Biochemist: What surface of the target does the binder cover?

Structural biologist: A largely hydrophobic patch made of a helix, the loop after it and the edge of a strand. The target is a glutaredoxin domain-containing protein from an unclassified Caudoviricetes phage, and the binder is a nanobody. Nothing here is measured: structures and outcomes alike are computed.

Biochemist: The target sequence is: MIEVYTSPSCPKCAAIKMYLDAQKVNYLEKSVTVEKFMGELVAQNILTVPVVKYGDKICTGFNKKFLDGVIQDVRCNKNN

The starting nanobody is: EVQLVESGGGLVQAGGFLRLSCELRGSTFSDYIVAWFRQAPGKEREFVAGMGFFTKYAEFVKGRFTISRDNAKSTVYLQMSSLKPEDTAIYFCARTSPGISTVEEEDMAYWGRGTQVTVSS

A model of the two together, with the target as the first chain:
């Protein structure tokens, strides 16, 4: 499951969600207005949003190469 | 040219207070993380506090220090209280390149020259 950490009024967060929506893949949005999700990022020395997590893989900011790799893996698993 | 200038260090007795300042010169404001690190003689430089969208403090701070910033003055502060002799170190201000989301020493692109804090018992 793709997880996306976001905040309100965050253009880069919106860009990631728009990209994933266009690729028609599911993801779980984790708003940092929920203290638990903010704490998960701070524990890993991450002090900004957006953050994309997929299993043990994590990427900060909008990274198309990372997103494309994760999308490909999700699509391969879905076809199984 | 991006330049970070620390000030506010000095000699203080244990239990005392200091406010360190870090003026960020020669840069436009953008999404970057600012942080304070310190280095005691003979030790490795260590993280003290960082600020991006969130804040983080090193475990040894235990609520004694507060990082803040004043965007109008392009200045970052470290308010230090309940100072201990083991807080004696050179304190450095640092800043990431834009777009970096983590507060690791290796992520810092710009460093100040440091300001000495000496805490006597």
């Amino acid at each position: 499951m793709i997880e996306v950490y976001t905040s309100p009024s965050c253009p880069k967060c919106a860009a990631i969600k728009m990209y994933l929506d266009a690729q028609k893949v599911n993801y779980l949005e984790k708003s940092v207005t929920v203290e638990k999700f903010m704490g998960e990022l701070v524990a890993q020395n991450i002090l900004t949003v957006p953050v994309v997590k997929y299993g043990d893989k994590i990427c900060t900011g909008f990274n198309k190469k990372f997103l494309d790799g994760v999308i490909q893996d999700v699509r391969c698993n879905k076809n199984n | 040219e991006v330049q970070l200038v620390e000030s506010g260090g000095g000699l203080v007795q244990a239990g005392g207070f200091l406010r360190l300042s870090c003026e960020l010169r020669g840069s436009t404001f953008s999404d970057y993380i600012v942080a304070w690190f310190r280095q005691a003689p003979g030790k490795e430089r260590e993280f003290v506090a960082g600020m991006g969208f969130f804040t983080k403090y090193a475990e040894f701070v235990k609520g004694r220090f507060t990082i803040s910033r004043d965007n109008a003055k392009s200045t970052v502060y470290l308010q230090m209280s309940s100072l201990k002799p083991e807080d004696t170190a050179i304190y450095f201000c640092a800043r990431t390149s834009p777009g970096i989301s983590t507060v690791e020493e290796e992520d810092m692109a710009y460093w100040g020259r440091g300001t000495q804090v000496t805490v006597s018992s």

Where do they meet?

Structural biologist: Numbering runs sequentially along each chain, with no antibody scheme. The target's helix offers Met38, Leu41 and Val42, and its loop runs from Asn45 to Val49. The binder meets them with Ile33 in CDR1, Phe53, Phe54 and Lys56 in CDR2, and Ser101 through Glu104 in CDR3. Each round substitutes binder residues in the parent, the best design so far.

Biochemist: How is binding affected by Glu104 to Trp?

Structural biologist: Positively, the prediction says. Glu104 packs against the target's Asn45 and hydrogen-bonds to it. Trp keeps only the packing, while the binder's Phe54 gains contact with the target's Val49. That hydrogen bond seems dispensable, and a broad ring may cover this spot better than a carboxylate. Trp104 goes into the parent.

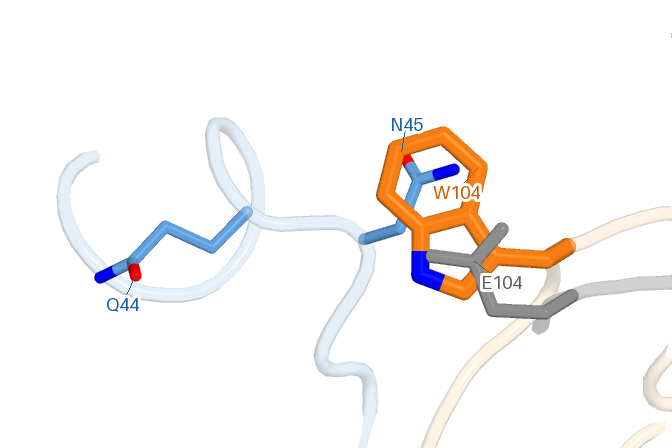
Glu104 to Trp beside the target's Gln44 and Asn45, with the old side chain gray, the new one orange and target residues blue. The close-ups each come from a single predicted structure, whose polar contacts are dashed; the text counts only contacts that most of the models share.

Biochemist: Is the Ile33 to Thr version a better binder than the parent?

Structural biologist: No, it is predicted to be far poorer. Ile33 rests against the target's Leu47, and with Thr the complex has no reliable placement. A smaller, polar side chain probably makes a poor neighbour for that leucine. Ile stays.

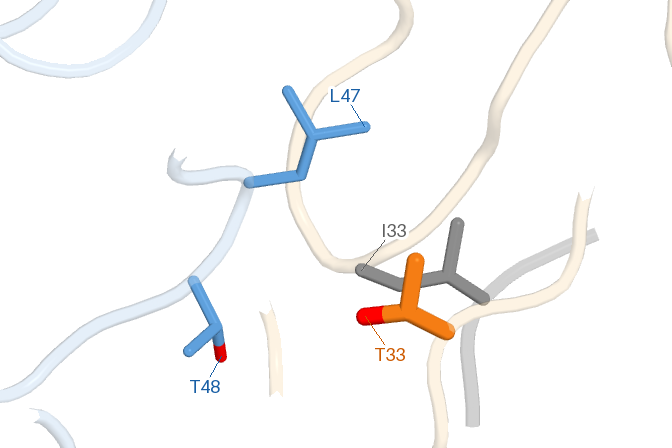
Ile33 to Thr, with the target's Leu47 and Thr48.

Biochemist: Would a variant with Phe54 to Ala and Thr102 to Ser outcompete the parent?

Structural biologist: No, it is expected to lose badly, and its position on the target becomes uncertain. Phe54 fills a hydrophobic hollow among the target's Val32, Met38, Leu41, Val42 and Leu47, while Thr102 lies against the target's Asn45 and Ile46. Emptying the hollow is the likelier cause, but the two substitutions can't be separated. Neither is kept.

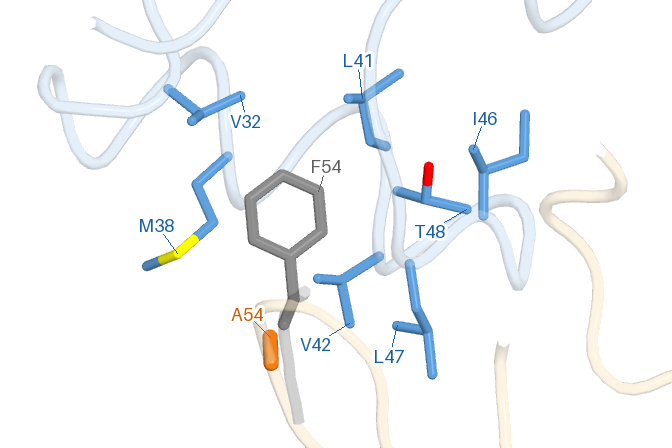
Phe54 to Ala, with target residues including Val32, Met38, Leu41, Val42 and Leu47.

Biochemist: If we introduce Phe53 to Arg, should we expect improvement?

Structural biologist: No, expect a steep decline. Phe53 touches the target's Ser7, and its backbone hydrogen-bonds to that of the target's Leu47. With Arg, no convincing complex emerges. A long, positively charged side chain may fit poorly so close to the target's loop, so the parent is unchanged.

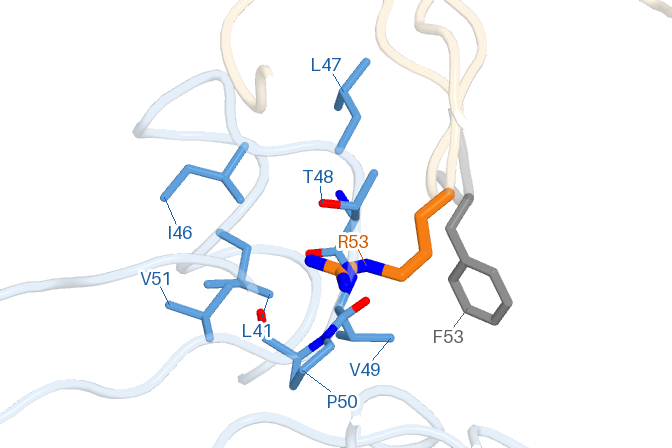
Phe53 to Arg, laid onto the parent's pose, with target residues including Leu47, Thr48 and Val49.

Biochemist: Ser101 to Leu: keep or toss?

Structural biologist: Toss; predicted binding worsens. In CDR3, Ser101 hydrogen-bonds to the target's Thr48 and Thr60. Leu retains the backbone bond to the target's Leu47 and leans on Thr48, but loses both threonine hydrogen bonds. This polar corner appears to suit a small hydroxyl better than a hydrocarbon.

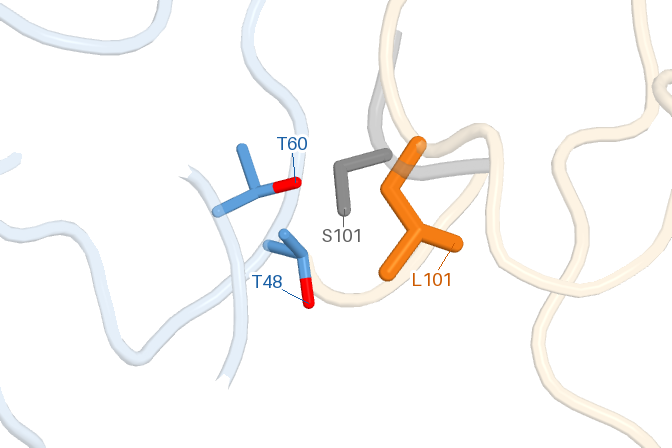
Ser101 to Leu, with the target's Thr48 and Thr60.

Biochemist: Say what Ser101 to Tyr, together with Trp104 to Thr, does to the interaction.

Structural biologist: It loosens the modelled interaction. Like Leu, Tyr101 packs on the target's Thr48 without hydrogen-bonding to either threonine, perhaps because its hydroxyl sits too far out. Thr104 still touches the target's Asn45, but the binder's Lys56 stops packing there. Either substitution could contribute, and both are dropped.

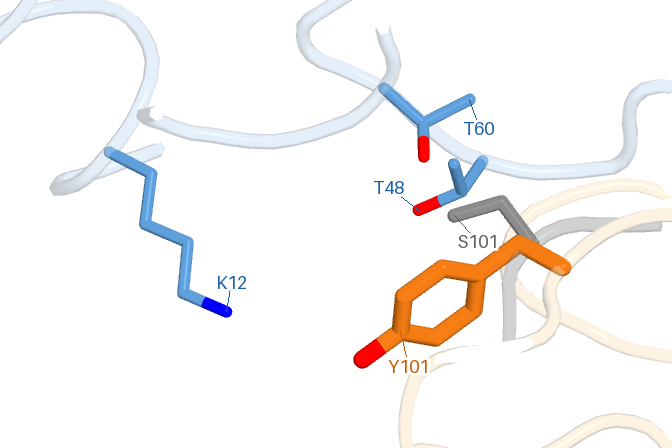
Ser101 to Tyr, with the target's Lys12, Thr48 and Thr60.

Biochemist: How is binding affected by Ile33 to Val with Lys56 to Glu?

Structural biologist: Very negatively, in the prediction, which finds no dependable pose. Lys56 in CDR2 lies along the target's Val42 and Asn45, hydrogen-bonding to Asn45 and the Val42 backbone. Glu can't donate to a backbone carbonyl, and Val33 offers the target's Leu47 less surface than Ile does. Both are plausible causes, and neither substitution carries forward.

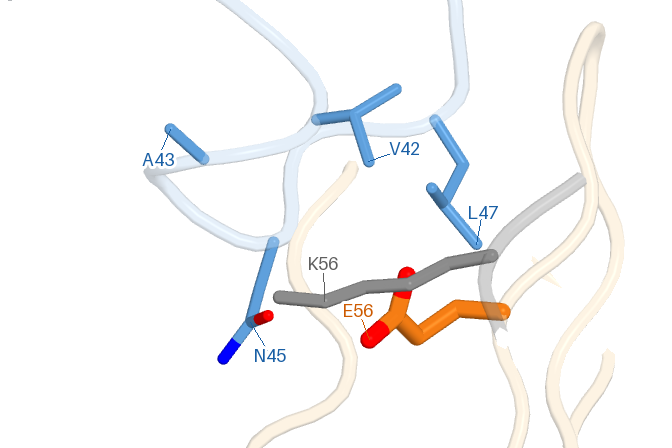
Lys56 to Glu, with the target's Val42, Ala43, Asn45 and Leu47.

Biochemist: Does Val103 to Tyr make a better binder than the parent?

Structural biologist: No, a much poorer one is predicted. Val103 nestles against the target's Asn45 and Leu47 and makes a backbone-to-backbone hydrogen bond with Asn45. The Tyr variant can't be placed with confidence. I infer that the ring is too large for this niche, so Val stays.

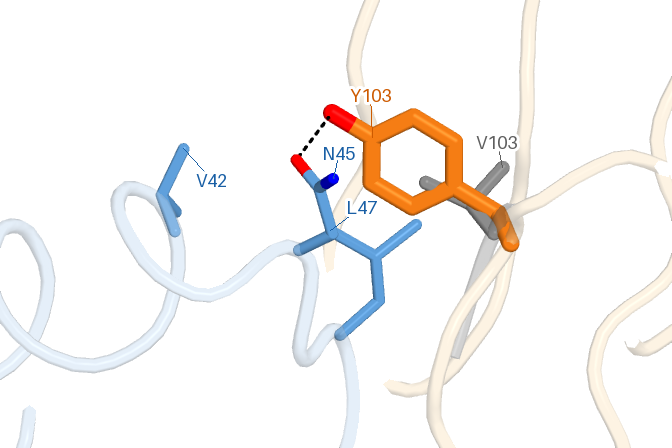
Val103 to Tyr, with the target's Val42, Asn45 and Leu47.

Biochemist: Would the Ser101 to Arg variant outcompete the parent?

Structural biologist: No, it is expected to lose by a wide margin, with no trustworthy pose to inspect. Arg can donate hydrogen bonds, but is probably too long to reproduce serine's close approach to the target's Thr48 and Thr60. Its charge may hurt too. Ser remains.

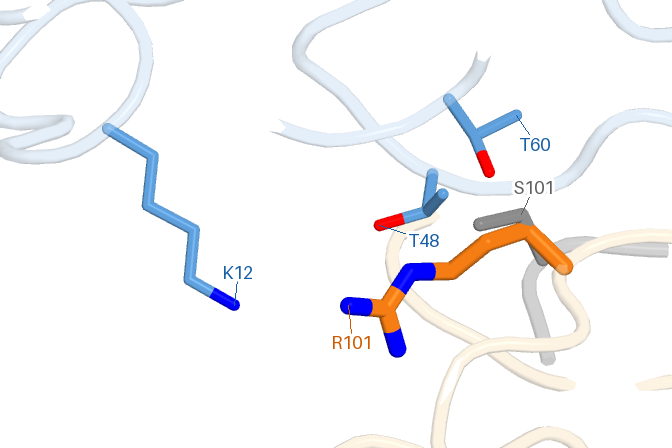
Ser101 to Arg, with the target's Lys12, Thr48 and Thr60.

Biochemist: Should we expect improvement from Thr55 to Ile?

Structural biologist: No, expect no meaningful change. Thr55 in CDR2 only grazes the target's Val42 and Leu47, and Ile just brushes Val42. Extra hydrophobic surface presumably gains little with so little to press against. The parent keeps Thr.

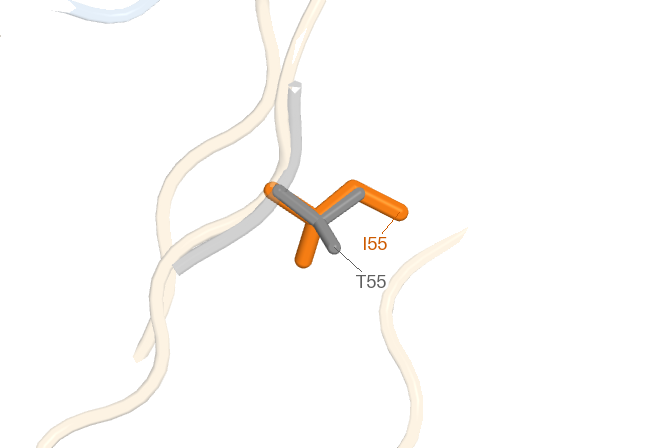
Thr55 to Ile, with no target residue near enough to be drawn.

Biochemist: Keep or toss Phe53 to Asp?

Structural biologist: Keep; predicted binding improves. Asp gives up the contact with the target's Ser7 but preserves the backbone bond to Leu47, packs against Thr48 and hydrogen-bonds to the Val49 backbone. A short carboxylate is well suited to accepting from a backbone NH, which Phe and Arg side chains cannot do, and that may explain the gain.

The neighbours adjust too. The binder's Phe54 trades the target's Val49 for Ile46, and Lys56 gains the target's Leu47 while losing its bond to the Val42 backbone. Asp53 joins Trp104 in the parent.

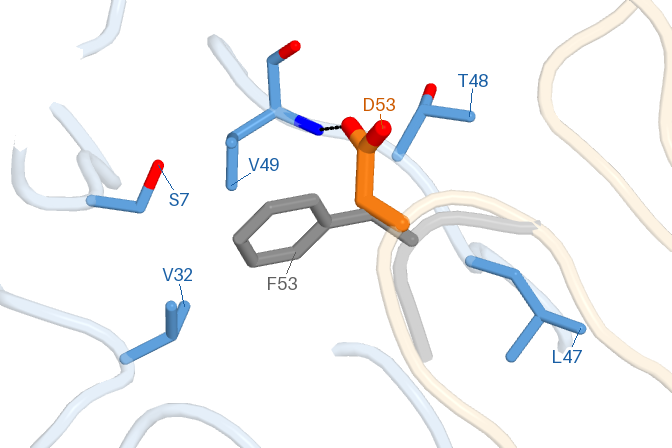
Phe53 to Asp, with the target's Ser7, Val32, Leu47, Thr48 and Val49.

Biochemist: What do Ile33 to Leu and Phe54 to Leu together do to the interaction?

Structural biologist: They tighten it, as modelled. Leu33 stays on the target's Leu47 but leaves Thr48. Leu54 still occupies the hollow and keeps its backbone bond to Leu47, picking up the target's Val32 while letting go of Ile46 and Thr48. The binder's Asp53 now also packs on Val49, and Lys56 regains its bond to the Val42 backbone.

The hollow apparently needs no aromatic ring, and the loops may settle better around these leucines. Neither can be credited alone, and both enter the parent.

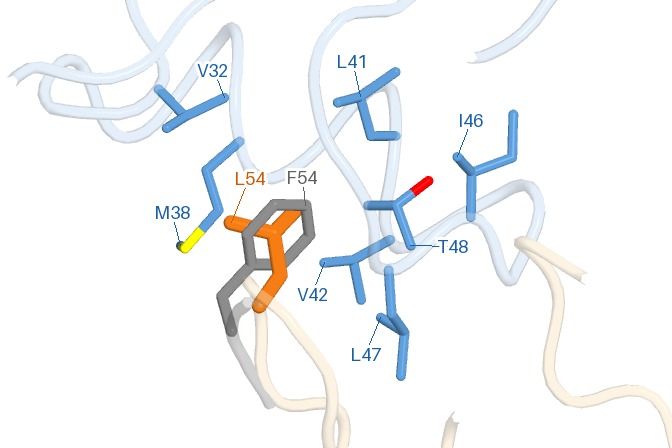
Phe54 to Leu, with target residues including Val32, Met38, Leu41, Val42 and Leu47.

Biochemist: How does Leu33 to Thr affect binding?

Structural biologist: Negatively, and the predicted loss is large. Thr still touches the target's Leu47, just as Leu does, so the contacts alone don't explain it. Given the earlier Thr result, I suspect this position needs a larger, fully nonpolar side chain. Leu stays.

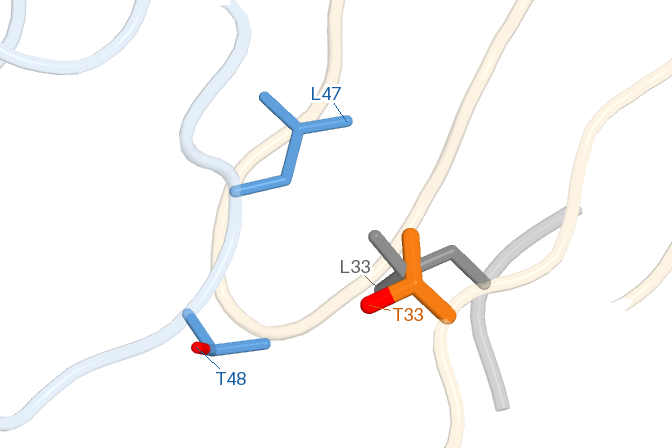
Leu33 to Thr, with the target's Leu47 and Thr48.

Biochemist: Is the Val103 to Thr version better than the parent?

Structural biologist: No, it is a poorer binder by prediction. Thr keeps contact with the target's Leu47 and hydrogen-bonds to Asn45, but loses valine's backbone-to-backbone bond and packing with Asn45. Since the two side chains are nearly the same shape, polarity is the likely problem. Val is retained.

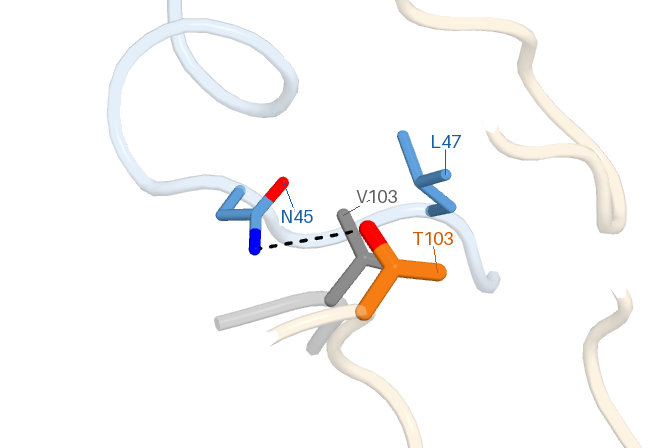
Val103 to Thr, with the target's Asn45 and Leu47.

Biochemist: Would Gly52 to Glu outcompete the parent?

Structural biologist: No, it is expected to fall far behind, and no clear binding arrangement is found. Gly52 in CDR2 makes only glancing contact with the target's Leu47. Glu may push bulk and charge against that leucine, or distort the binder loop that carries Asp53 and Leu54. Gly stays.

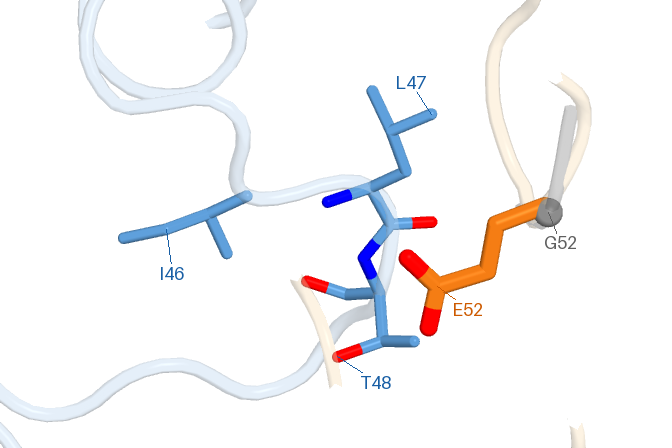
Gly52 to Glu, laid onto the parent's pose, with the target's Ile46, Leu47 and Thr48.

Biochemist: If we introduce Leu33 to Ser and Thr55 to Phe, should the binder improve?

Structural biologist: No, expect a sharp decline, again without a reliable pose. Ser removes the hydrocarbon that meets the target's Leu47, echoing the Thr results. Position 55 is peripheral and tolerates Ile, so I suspect Ser33, though the bulkier Phe55 can't be cleared. Both are discarded.

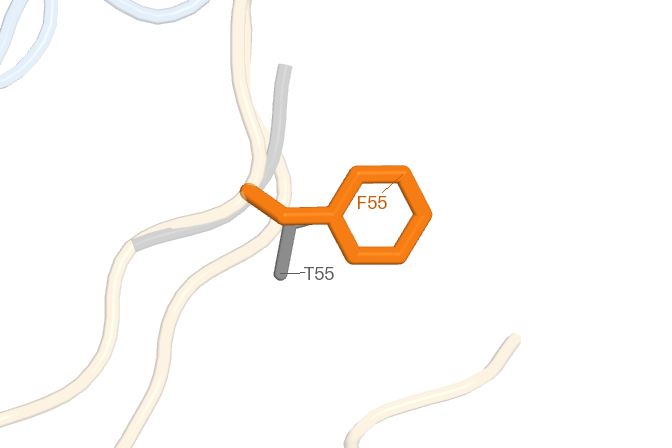
Thr55 to Phe, laid onto the parent's pose, with no target residue near enough to be drawn.

Biochemist: Lys56 to Tyr: keep or toss?

Structural biologist: Toss; predicted binding worsens greatly. Lys56 packs along the target's Val42, Asn45 and Leu47 and hydrogen-bonds to Asn45 and the Val42 backbone. Tyr makes neither bond and lies against the target's Met38 and Val42 instead. The pose shifts, and the binder's Leu54 loses Val42. A rigid ring seemingly can't replace a flexible chain tipped with a donor.

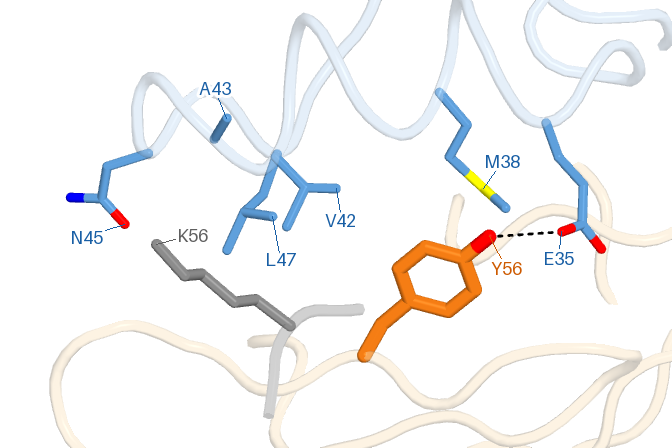
Lys56 to Tyr, with target residues including Met38, Val42, Asn45 and Leu47.

Biochemist: Which design comes out best overall?

Structural biologist: The one carrying Ile33 to Leu, Phe53 to Asp, Phe54 to Leu and Glu104 to Trp. It is predicted to bind far better than the starting nanobody, with a confidently modelled interface.

Its sequence is: EVQLVESGGGLVQAGGFLRLSCELRGSTFSDYLVAWFRQAPGKEREFVAGMGDLTKYAEFVKGRFTISRDNAKSTVYLQMSSLKPEDTAIYFCARTSPGISTVWEEDMAYWGRGTQVTVSS

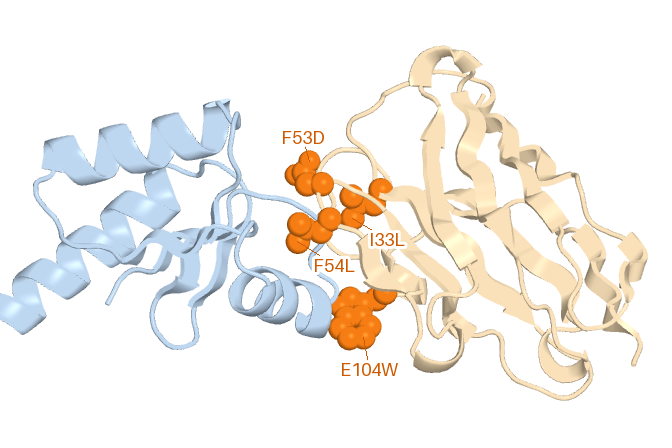
The whole final complex, with the target pale blue, the binder pale orange and the side chains that differ from the start as orange spheres.

Biochemist: So what does this target want from a binder?

Structural biologist: The predictions favor surrounding the target's Leu47 with aliphatic side chains: Leu at binder position 33, Leu at 54 reaching into the hollow beside the helix, and a compact Val at 103. Backbone hydrogen bonds from binder positions 53, 54 and 101 to Leu47, and from 103 to Asn45, hold the target's loop.

Around that core, they favor well-placed polar groups: the binder's Asp53 for the Val49 backbone, Lys56 for Asn45 and the Val42 backbone, and a small Ser101 for Thr48 and Thr60. At the edge, Trp104 is preferred to Glu, while position 55 accepts Thr or Ile.

They argue against small polar residues at 33, polarity or a large ring at 103, bulk at 101, Arg at 53, Glu in place of Gly52 and Tyr in place of Lys56.